The target is a bacterial nucleotidyl transferase AbiEii/AbiGii toxin family protein.

Target sequence: MAKRQLTPEFREFLACLNRAGVEYLLVGGYAVNHYGYHRFTEDIDFWIAVSDDNFDRLLAAIRDFFGEDLAGLDKKFLQNNESLFLGGVPNKIEVFKHASGLEFSQAYPRRVETTIDGEPVKMICLTDLKTNKRASGRNKDLADLDNLP

Starting binder sequence: MLKKKENFRMSKEEAKEFLKEKLEKLGIDFEEVKDEIEALLDREGNSELVVQESYDEETGELDASLAALYNKETGYLIVLVSNPNRKFR

Every structure and every effect on binding described here is computed by a prediction model; these are presumably reasonable guesses, and none has been measured.

## Round 1: positions 18, 47 and 77

Three mutations go into the starting binder together: Phe18 to Tyr, Ser47 to Arg and Leu77 to Phe. Phe18, on the first helix, rests against the target's Phe85. Ser47, in a loop, has no steady contact. Leu77, in the third strand, pairs backbone to backbone with the target's Gly87. How does the triple substitution alter the interaction between binder and target?

Result: The interaction is predicted to be greatly diminished, and the starting design stays the best design so far. The model finds no binding arrangement it trusts, so there are no new contacts to read. Perhaps the added bulk and polarity fit poorly, but the three mutations cannot be separated.

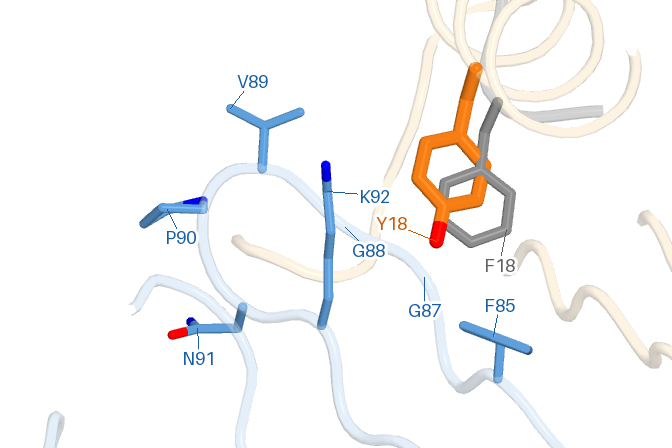
Phe18 to Tyr, with the old side chain in gray, the new one in orange and target residues Phe85, Gly87, Val89 and Lys92 among those in blue. Each close-up shows one of several predicted models, with close polar atoms joined by dashes; the text counts only contacts that most of the models share.

## Round 2: positions 5, 10 and 67

Now Lys5 to Met, Met10 to Val and Ala67 to Glu. Lys5, in a loop, lies along the target's Phe65; Met10, also in a loop, touches Gly87, Gly88 and Val89; Ala67, in the second strand, meets Phe77. Does binding rise after these mutations?

Result: No, it is predicted to fall, and the best design so far is unchanged. Met5 now sits against the target's Glu9, Glu12 and Phe65, while Val10 loses Val89. Glu67 keeps Phe77 and gains a hydrogen bond to Asn81. One likely reason is that Met5 brings no positive charge to an acidic neighborhood.

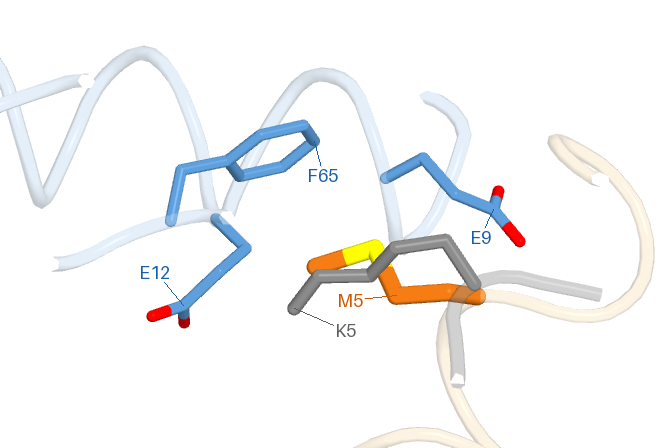
Lys5 to Met, drawn with target residues Glu9, Glu12 and Phe65.

## Round 3: positions 6, 8 and 48

Three loop mutations come next: Glu6 to Gln, Phe8 to Met and Glu48 to Pro. Glu6 only grazes the target's Glu9. Phe8 touches a broad set: Glu9, Phe65, Phe66, Leu86, Gly87 and Ile93. Glu48 has no steady contact. Is the combined effect on affinity positive, negative or null?

Result: Positive, by prediction. All three mutations are carried forward in the new best design so far. Gln6 forms a backbone hydrogen bond to Glu9, Met8 keeps most of Phe8's contacts, and Pro48 reaches Leu73 and Phe77. Removing a negative charge beside the target's Glu9 may help, though the gain belongs to the set.

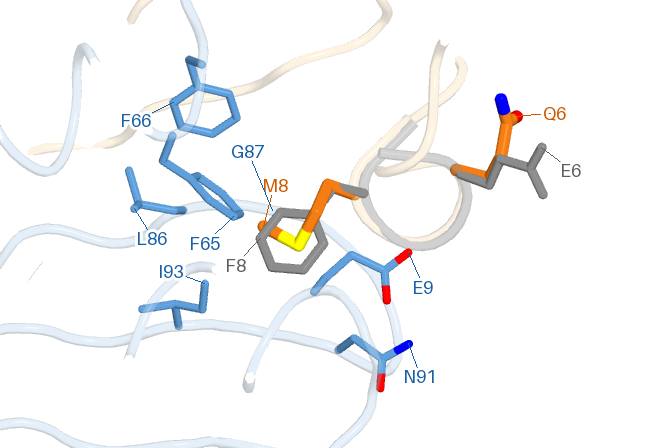
Phe8 to Met and Glu6 to Gln, drawn with target residues including Glu9, Phe65, Phe66, Leu86 and Ile93.

## Round 4: position 77

Leu77 returns, alone this time, as Leu77 to Lys. The old residue's recorded contact is its strand pairing with the target's Gly87, made by backbone rather than side chain. Is this variant expected to keep, gain or lose binding to the target?

Result: It is likely to lose binding, and by a large margin; the mutation is dropped. The model offers no trustworthy arrangement. The old contact does not explain this directly, since any residue has a backbone. Perhaps a charged side chain is poorly tolerated where a hydrophobic one sat.

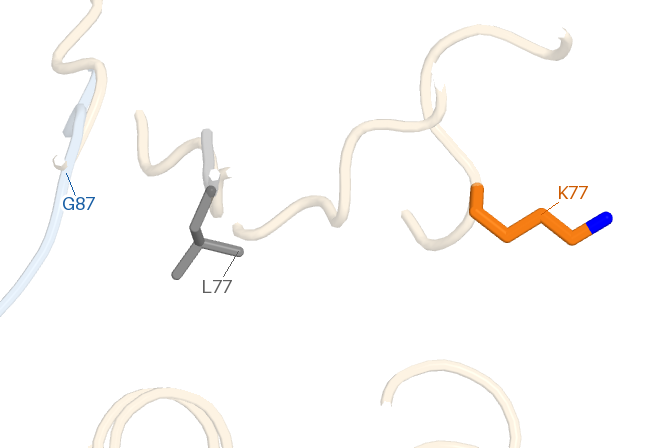
Leu77 to Lys, with the variant laid onto the earlier design's pose beside target residue Gly87.

## Round 5: position 89

The binder's final residue changes, Arg89 to Gln. Arg89 forms salt bridges with the target's Asp45 and Glu94, lies against Phe96 and pairs through its backbone with Ser100. It also sits near Arg138, a like charge. Does the mutation cost us anything in binding?

Result: No clear cost; predicted binding holds about level, and the best design so far keeps Arg89. Gln89 stays on Phe96 and makes backbone hydrogen bonds to Asn132 and Ser136. Losing the salt bridges may be offset by losing the repulsion from Arg138.

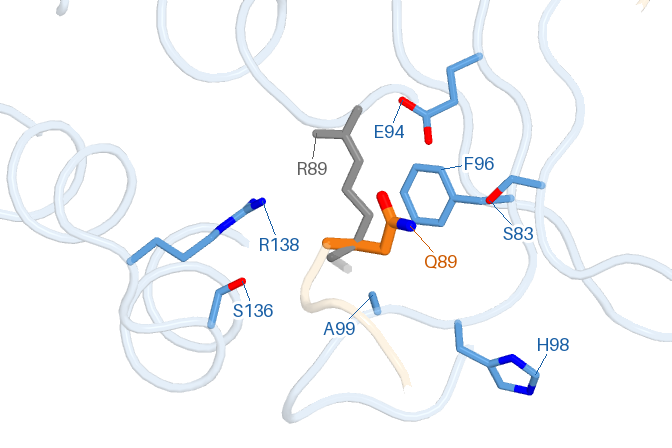
Arg89 to Gln, drawn with target residues including Glu94, Phe96, Ser136 and Arg138.

## Round 6: positions 71, 73 and 81

The mutations are Asn71 to Lys, Glu73 to Lys and Val81 to Leu. Asn71, in the second strand, just brushes the target's Asp69, and Glu73, in a loop, has no steady contact. Val81, in the third strand, pairs by backbone with Glu82 and Ser83 and touches Phe85. Is this variant worth pursuing for binding?

Result: No, it is predicted to bind far worse, and nothing is carried forward. Again no reliable arrangement emerges. The larger Leu81 may crowd a strand already pressed against the target, but the two new lysines could equally be involved.

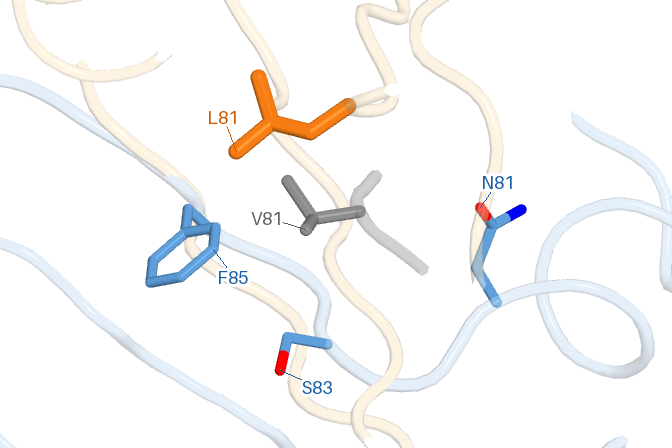
Val81 to Leu, with the variant laid onto the earlier design's pose near target residues Asn81, Ser83 and Phe85.

## Round 7: positions 69, 79 and 80

Leu69 to Ile, Val79 to Leu and Leu80 to Phe are tried together, all in strands. Leu69 skims the target's Leu70. Val79 pairs by backbone with Phe85 and also touches its side chain. Leu80 contacts Phe77, Asn81 and Leu84. How does this set alter the interaction?

Result: It is predicted to weaken it, and the best design so far stands. Phe80 adds contacts with Leu73 and Leu78, Ile69 moves to Leu73, and Leu79 keeps Val79's contacts. Elsewhere, Asn46 and Ser47 let go of the target's Gly72, which may account for the loss.

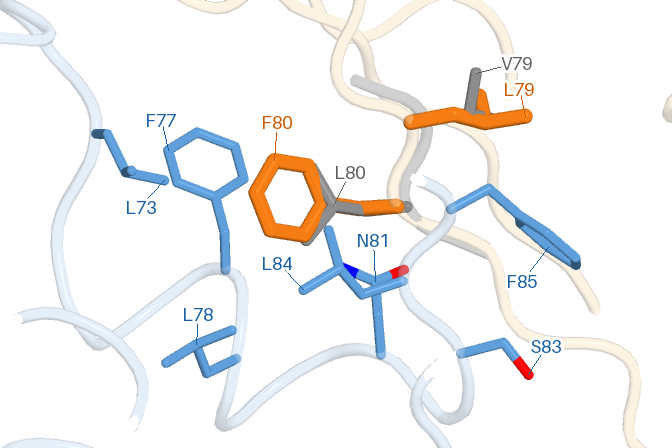
Leu80 to Phe and Val79 to Leu, drawn with target residues including Leu73, Phe77, Leu78 and Phe85.

## Round 8: positions 48, 63 and 80

Leu80 to Phe appears again, now with Pro48 to Gly and Asp63 to Glu. Pro48 touches the target's Leu73 and Phe77, Asp63 has no steady contact, and Leu80 is as before. Does binding rise?

Result: No, it is predicted to fall, and the mutations are set aside. Phe80 makes the same wider set of contacts as in the previous round, but Gly48 touches nothing, and the contacts with Gly72 disappear again. Glycine has no side chain to replace proline's, a plausible part of the loss.

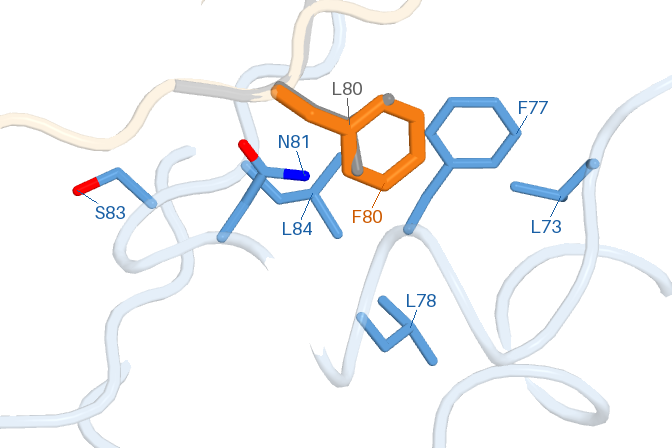
Leu80 to Phe, drawn with target residues Leu73, Phe77, Leu78, Asn81, Ser83 and Leu84.

## Round 9: position 80

Now Leu80 to Phe stands alone. Leu80 still lies against the target's Phe77, Asn81 and Leu84. Is the effect on affinity positive, negative or null?

Result: Positive, by prediction, and Phe80 joins the best design so far. It touches Leu73, Phe77, Leu78, Asn81 and Leu84. In the binder's first loop, Lys5 moves from Glu9 to Phe66, and Asn7 gains contact with Pro90 and backbone pairing with Asn91. A larger aromatic side chain probably covers more of this hydrophobic patch, so the earlier losses likely stem from its companions or the combinations.

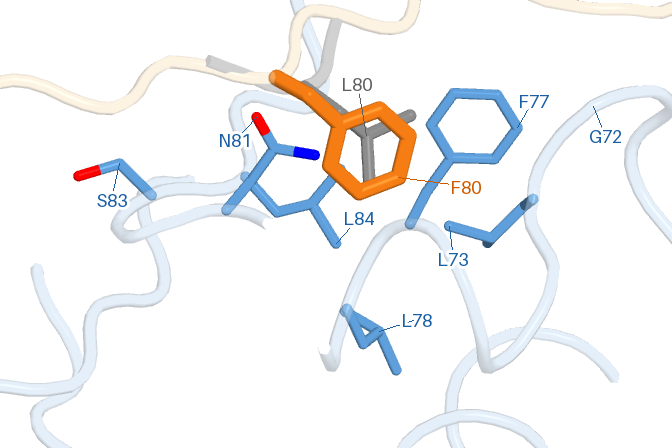
Leu80 to Phe, drawn with target residues including Leu73, Phe77, Leu78, Asn81 and Leu84.

## Round 10: position 4

The mutation is Lys4 to Arg, in the first loop. Lys4 forms a salt bridge with the target's Glu68. Would we expect the variant to keep, gain or lose binding?

Result: It is likely to lose binding, so Lys4 stays. Arg4 gives up Glu68 and only brushes Glu9, while Asn7 loses Pro90 and its pairing with Asn91. Both residues carry a positive charge, so charge alone is not the answer; the lost salt bridge is the likelier reason.

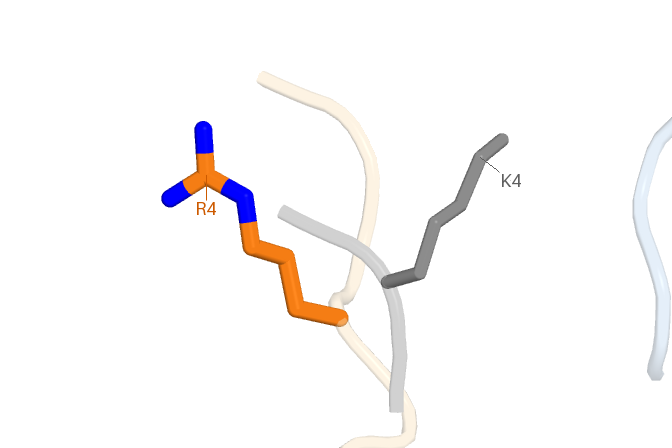
Lys4 to Arg, with the old binder laid onto the new pose and no target residue close enough to be drawn.

## Round 11: positions 6, 48 and 76

Here come Gln6 to Glu, Pro48 to Gly and Tyr76 to Phe. Gln6 lightly meets the target's Val89, Pro48 touches Gly72 and Phe77, and Tyr76, in the third strand, contacts Phe66 and Leu70. Does this trio cost us anything in binding?

Result: Yes, a large loss is predicted, and the best design so far is unchanged. Glu6 makes a backbone hydrogen bond to Glu9, Gly48 touches nothing, and Phe76 keeps only Phe66. Restoring a negative charge near Glu9 may hurt, but the shares cannot be divided.

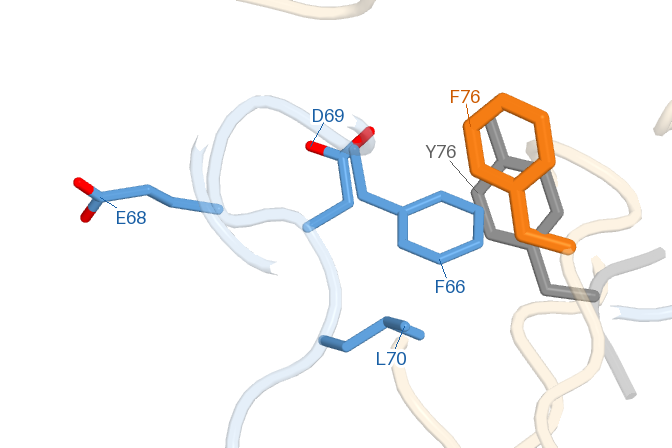
Tyr76 to Phe, drawn with target residues Phe66, Glu68, Asp69 and Leu70.

## Round 12: position 77

Leu77 to Arg is tested by itself. As before, Leu77 contributes backbone pairing with the target's Gly87. Is the variant worth pursuing for binding?

Result: No, it is predicted to bind far worse, and Leu77 remains. No dependable arrangement appears, just as with lysine here. The shared feature is a long, positively charged side chain, which this strand position seems not to accept.

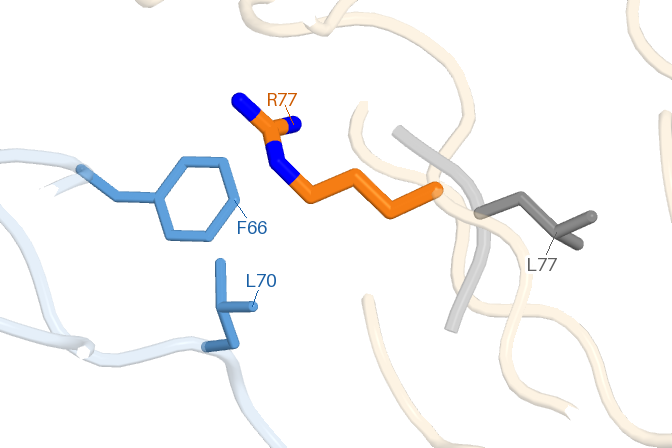
Leu77 to Arg, drawn with target residues Phe66 and Leu70.

## Round 13: positions 7, 14 and 87

The set is Asn7 to Trp, Glu14 to Met and Lys87 to Asn. Asn7, in the first loop, hydrogen-bonds to the target's Glu9, touches Pro90 and pairs by backbone with Asn91. Glu14, on the first helix, contacts Val89. Lys87, in a loop, gives a backbone hydrogen bond to Arg138. How does the interaction change?

Result: It is predicted to be greatly diminished; none of the three is kept. Trp7 touches only Glu9, Met14 scarcely meets Val89, and Asn87 grazes Ser100. Arg9 also loses its backbone pairing with Val89. Bulky Trp7 may disturb the loop, though its partners may contribute.

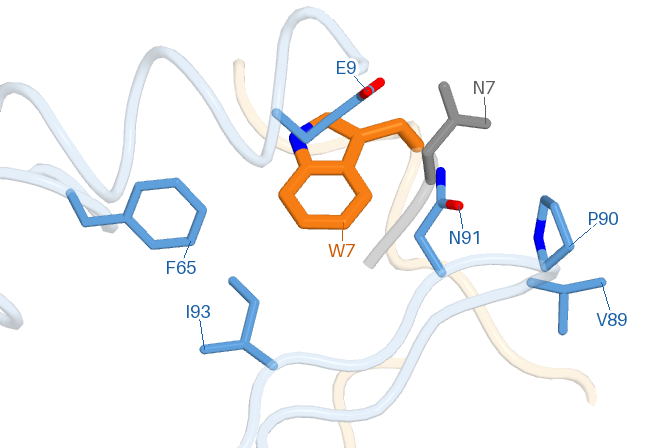
Asn7 to Trp, drawn with target residues including Glu9, Val89, Pro90 and Asn91.

## Round 14: position 5

Lys5 to Glu comes alone. Lys5 forms a salt bridge with the target's Glu12, hydrogen-bonds through its side chain to the backbone of Phe65, and lies against Phe65 and Phe66. Does binding rise when its charge is reversed?

Result: No, it is predicted to fall sharply, and Lys5 stays. The binder shifts on the target, and Glu5 is left with only a slight touch on Glu9. The likely reason is simple: a negative side chain is repelled by the acidic residues that lysine suits.

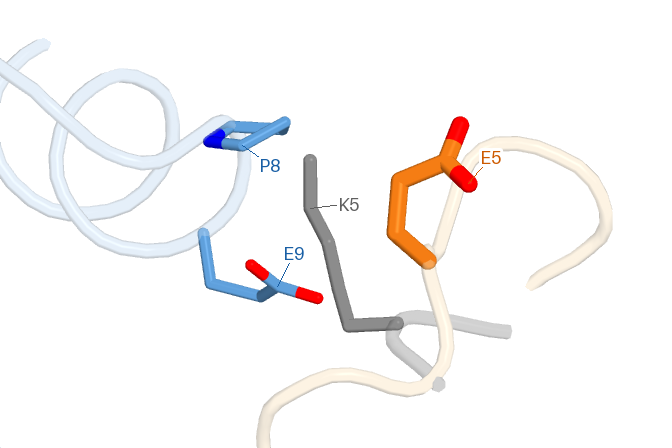
Lys5 to Glu, with the old binder laid onto the new pose near target residues Pro8 and Glu9.

## Round 15: position 9

Arg9 to Tyr is next, in the first loop. Arg9 pairs by backbone with the target's Val89. Is the effect on affinity positive, negative or null?

Result: Negative, and large, by prediction; Arg9 is retained. Tyr9 keeps the pairing with Val89, but its neighbors move: Asn7 loses Pro90, and Met8 loses Phe66 and Asn91. Met1 and Leu2 gain contacts around Glu68. The contacts only partly explain so large a drop.

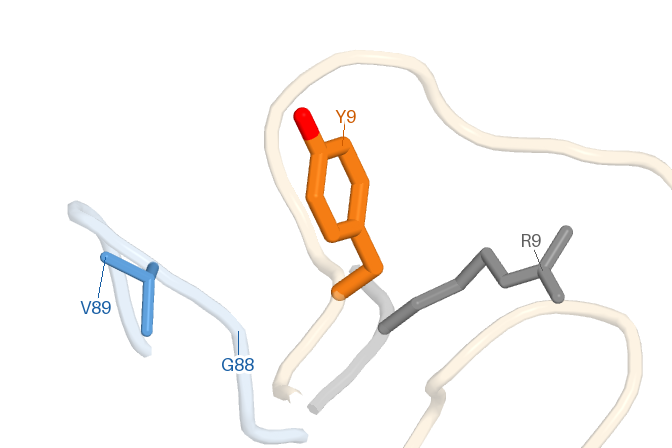
Arg9 to Tyr, drawn with target residues Gly88 and Val89.

## Round 16: position 18

Phe18 to Asn is tried alone. On the first helix, Phe18 rests against the target's Phe85 and Lys92. Is the variant expected to keep, gain or lose binding?

Result: It is likely to lose binding, and Phe18 stays. The pose shifts, Asn18 merely brushes Gly88, and Asn7 gives up Pro90 and its pairing with Asn91. A small polar side chain probably cannot replace an aromatic one against Phe85.

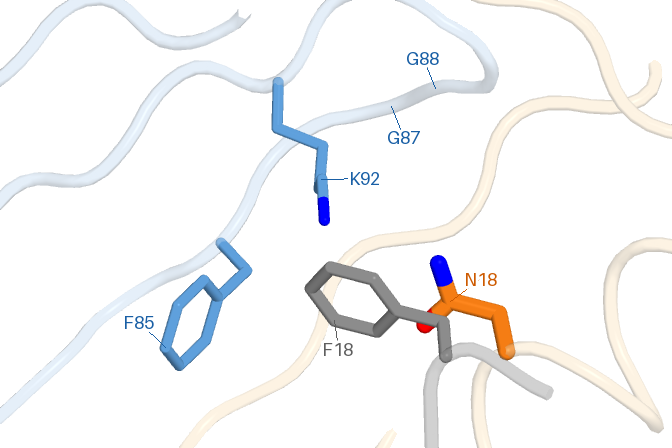
Phe18 to Asn, drawn with target residues Phe85, Gly87, Gly88 and Lys92.

## Round 17: positions 22, 46 and 88

Lys22 to Phe, Asn46 to Asp and Phe88 to Asn arrive together. Lys22, on the first helix, touches the target's Phe85. Asn46, in a loop, pairs by backbone with Gly72. Phe88, in the closing loop, also contacts Phe85. Does this set cost us binding?

Result: Yes, a large loss is predicted, and the best design so far holds. Phe22 adds Lys92, and Asp46 keeps its pairing while touching Ala71. Asn88 trades Phe85 for a hydrogen bond to Ser100. Losing that aromatic contact may matter, but no single mutation can be blamed.

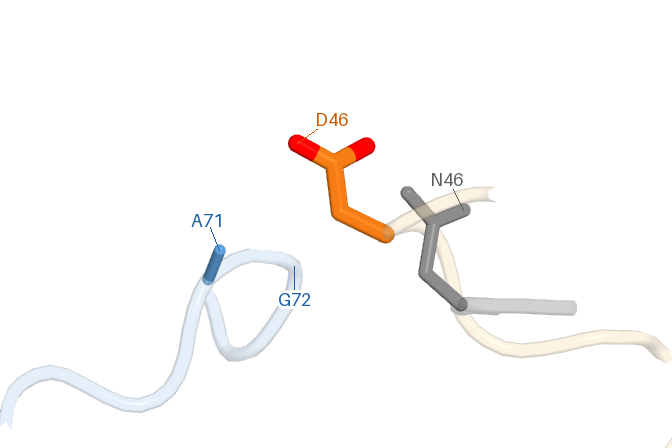
Asn46 to Asp, drawn with target residues Ala71 and Gly72.

## Round 18: positions 5, 6 and 69

The mutations are Lys5 to Arg, Gln6 to Leu and Leu69 to Tyr. Lys5 holds the target's Glu12 and Phe65 as described, Gln6 lightly meets Val89, and Leu69, in the second strand, touches Ala71. Is this variant worth pursuing?

Result: No, it is predicted to bind far worse, and all three are dropped. No credible arrangement is found. Arg5 preserves the charge, so suspicion may fall on the bulkier Tyr69 or the hydrophobic Leu6, but this round cannot decide.

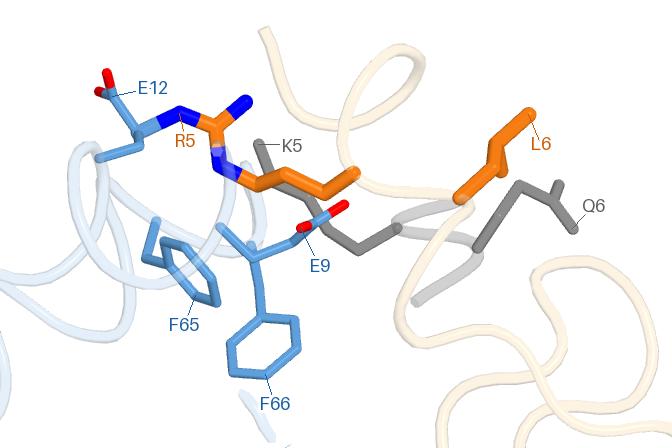
Lys5 to Arg and Gln6 to Leu, drawn with target residues Glu9, Glu12, Phe65 and Phe66.

## Round 19: positions 9, 69 and 81

Arg9 to Met, Leu69 to Pro and Val81 to Tyr are combined. Arg9 pairs by backbone with the target's Val89, Leu69 touches Ala71, and Val81 pairs with Glu82 and Ser83 while contacting Phe85. How is the interaction altered?

Result: It is predicted to be greatly diminished, and the best design so far stands. The model again gives no arrangement to rely on. Proline lacks the backbone hydrogen that strands use for pairing, so Pro69 is a reasonable suspect among three.

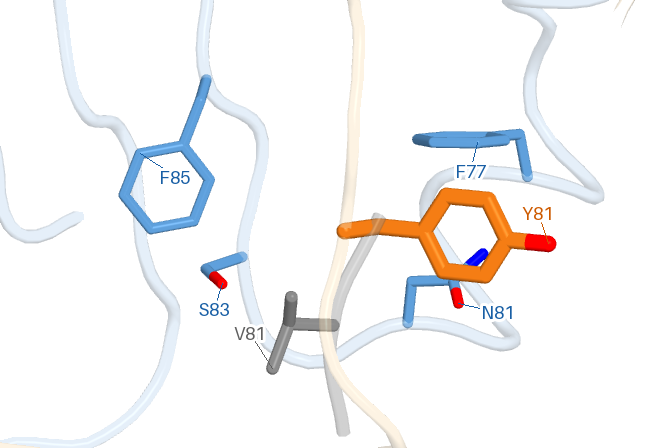
Val81 to Tyr, drawn with target residues Phe77, Asn81, Ser83 and Phe85.

## What this target wants from a binder

The overall best is the design from Round 9, carrying Gln6, Met8, Pro48 and Phe80, and it is predicted to bind far better than the start.

Final binder sequence: MLKKKQNMRMSKEEAKEFLKEKLEKLGIDFEEVKDEIEALLDREGNSPLVVQESYDEETGELDASLAALYNKETGYLIVFVSNPNRKFR

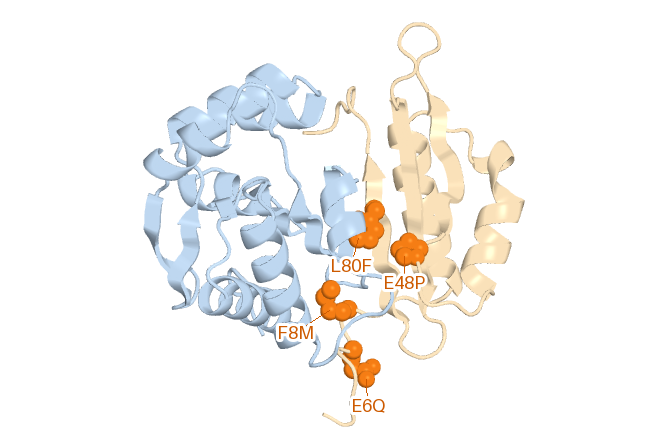
The whole final complex, with the target in pale blue, the binder in pale orange and the side chains that differ from the start as orange spheres.

The predictions favor a binder whose third strand pairs with the target's exposed strand, from Glu82 to Gly87, and whose side chains cover the hydrophobic residues around it. Position 80 carries the clearest lesson: a large aromatic side chain suits the patch formed by Leu73, Phe77, Leu78 and Leu84. Position 18 also favors an aromatic side chain, against Phe85.

In the first loop, the model favors positive charge facing the target's acidic residues: Lys4 toward Glu68 and Lys5 toward Glu12. Reversing the charge at position 5 is costly, and even arginine does not replace lysine at position 4. Arg9 is also best left alone, though the contacts do not fully say why. Gln6, Met8 and Pro48 help as a group, with their separate shares unknown.

Avoid lysine or arginine at position 77, where each alone is predicted to be very costly. Be wary of changing positions 69 and 81, since every set that touches them loses, though none isolates them. Position 89 looks more forgiving: glutamine does about as well as arginine.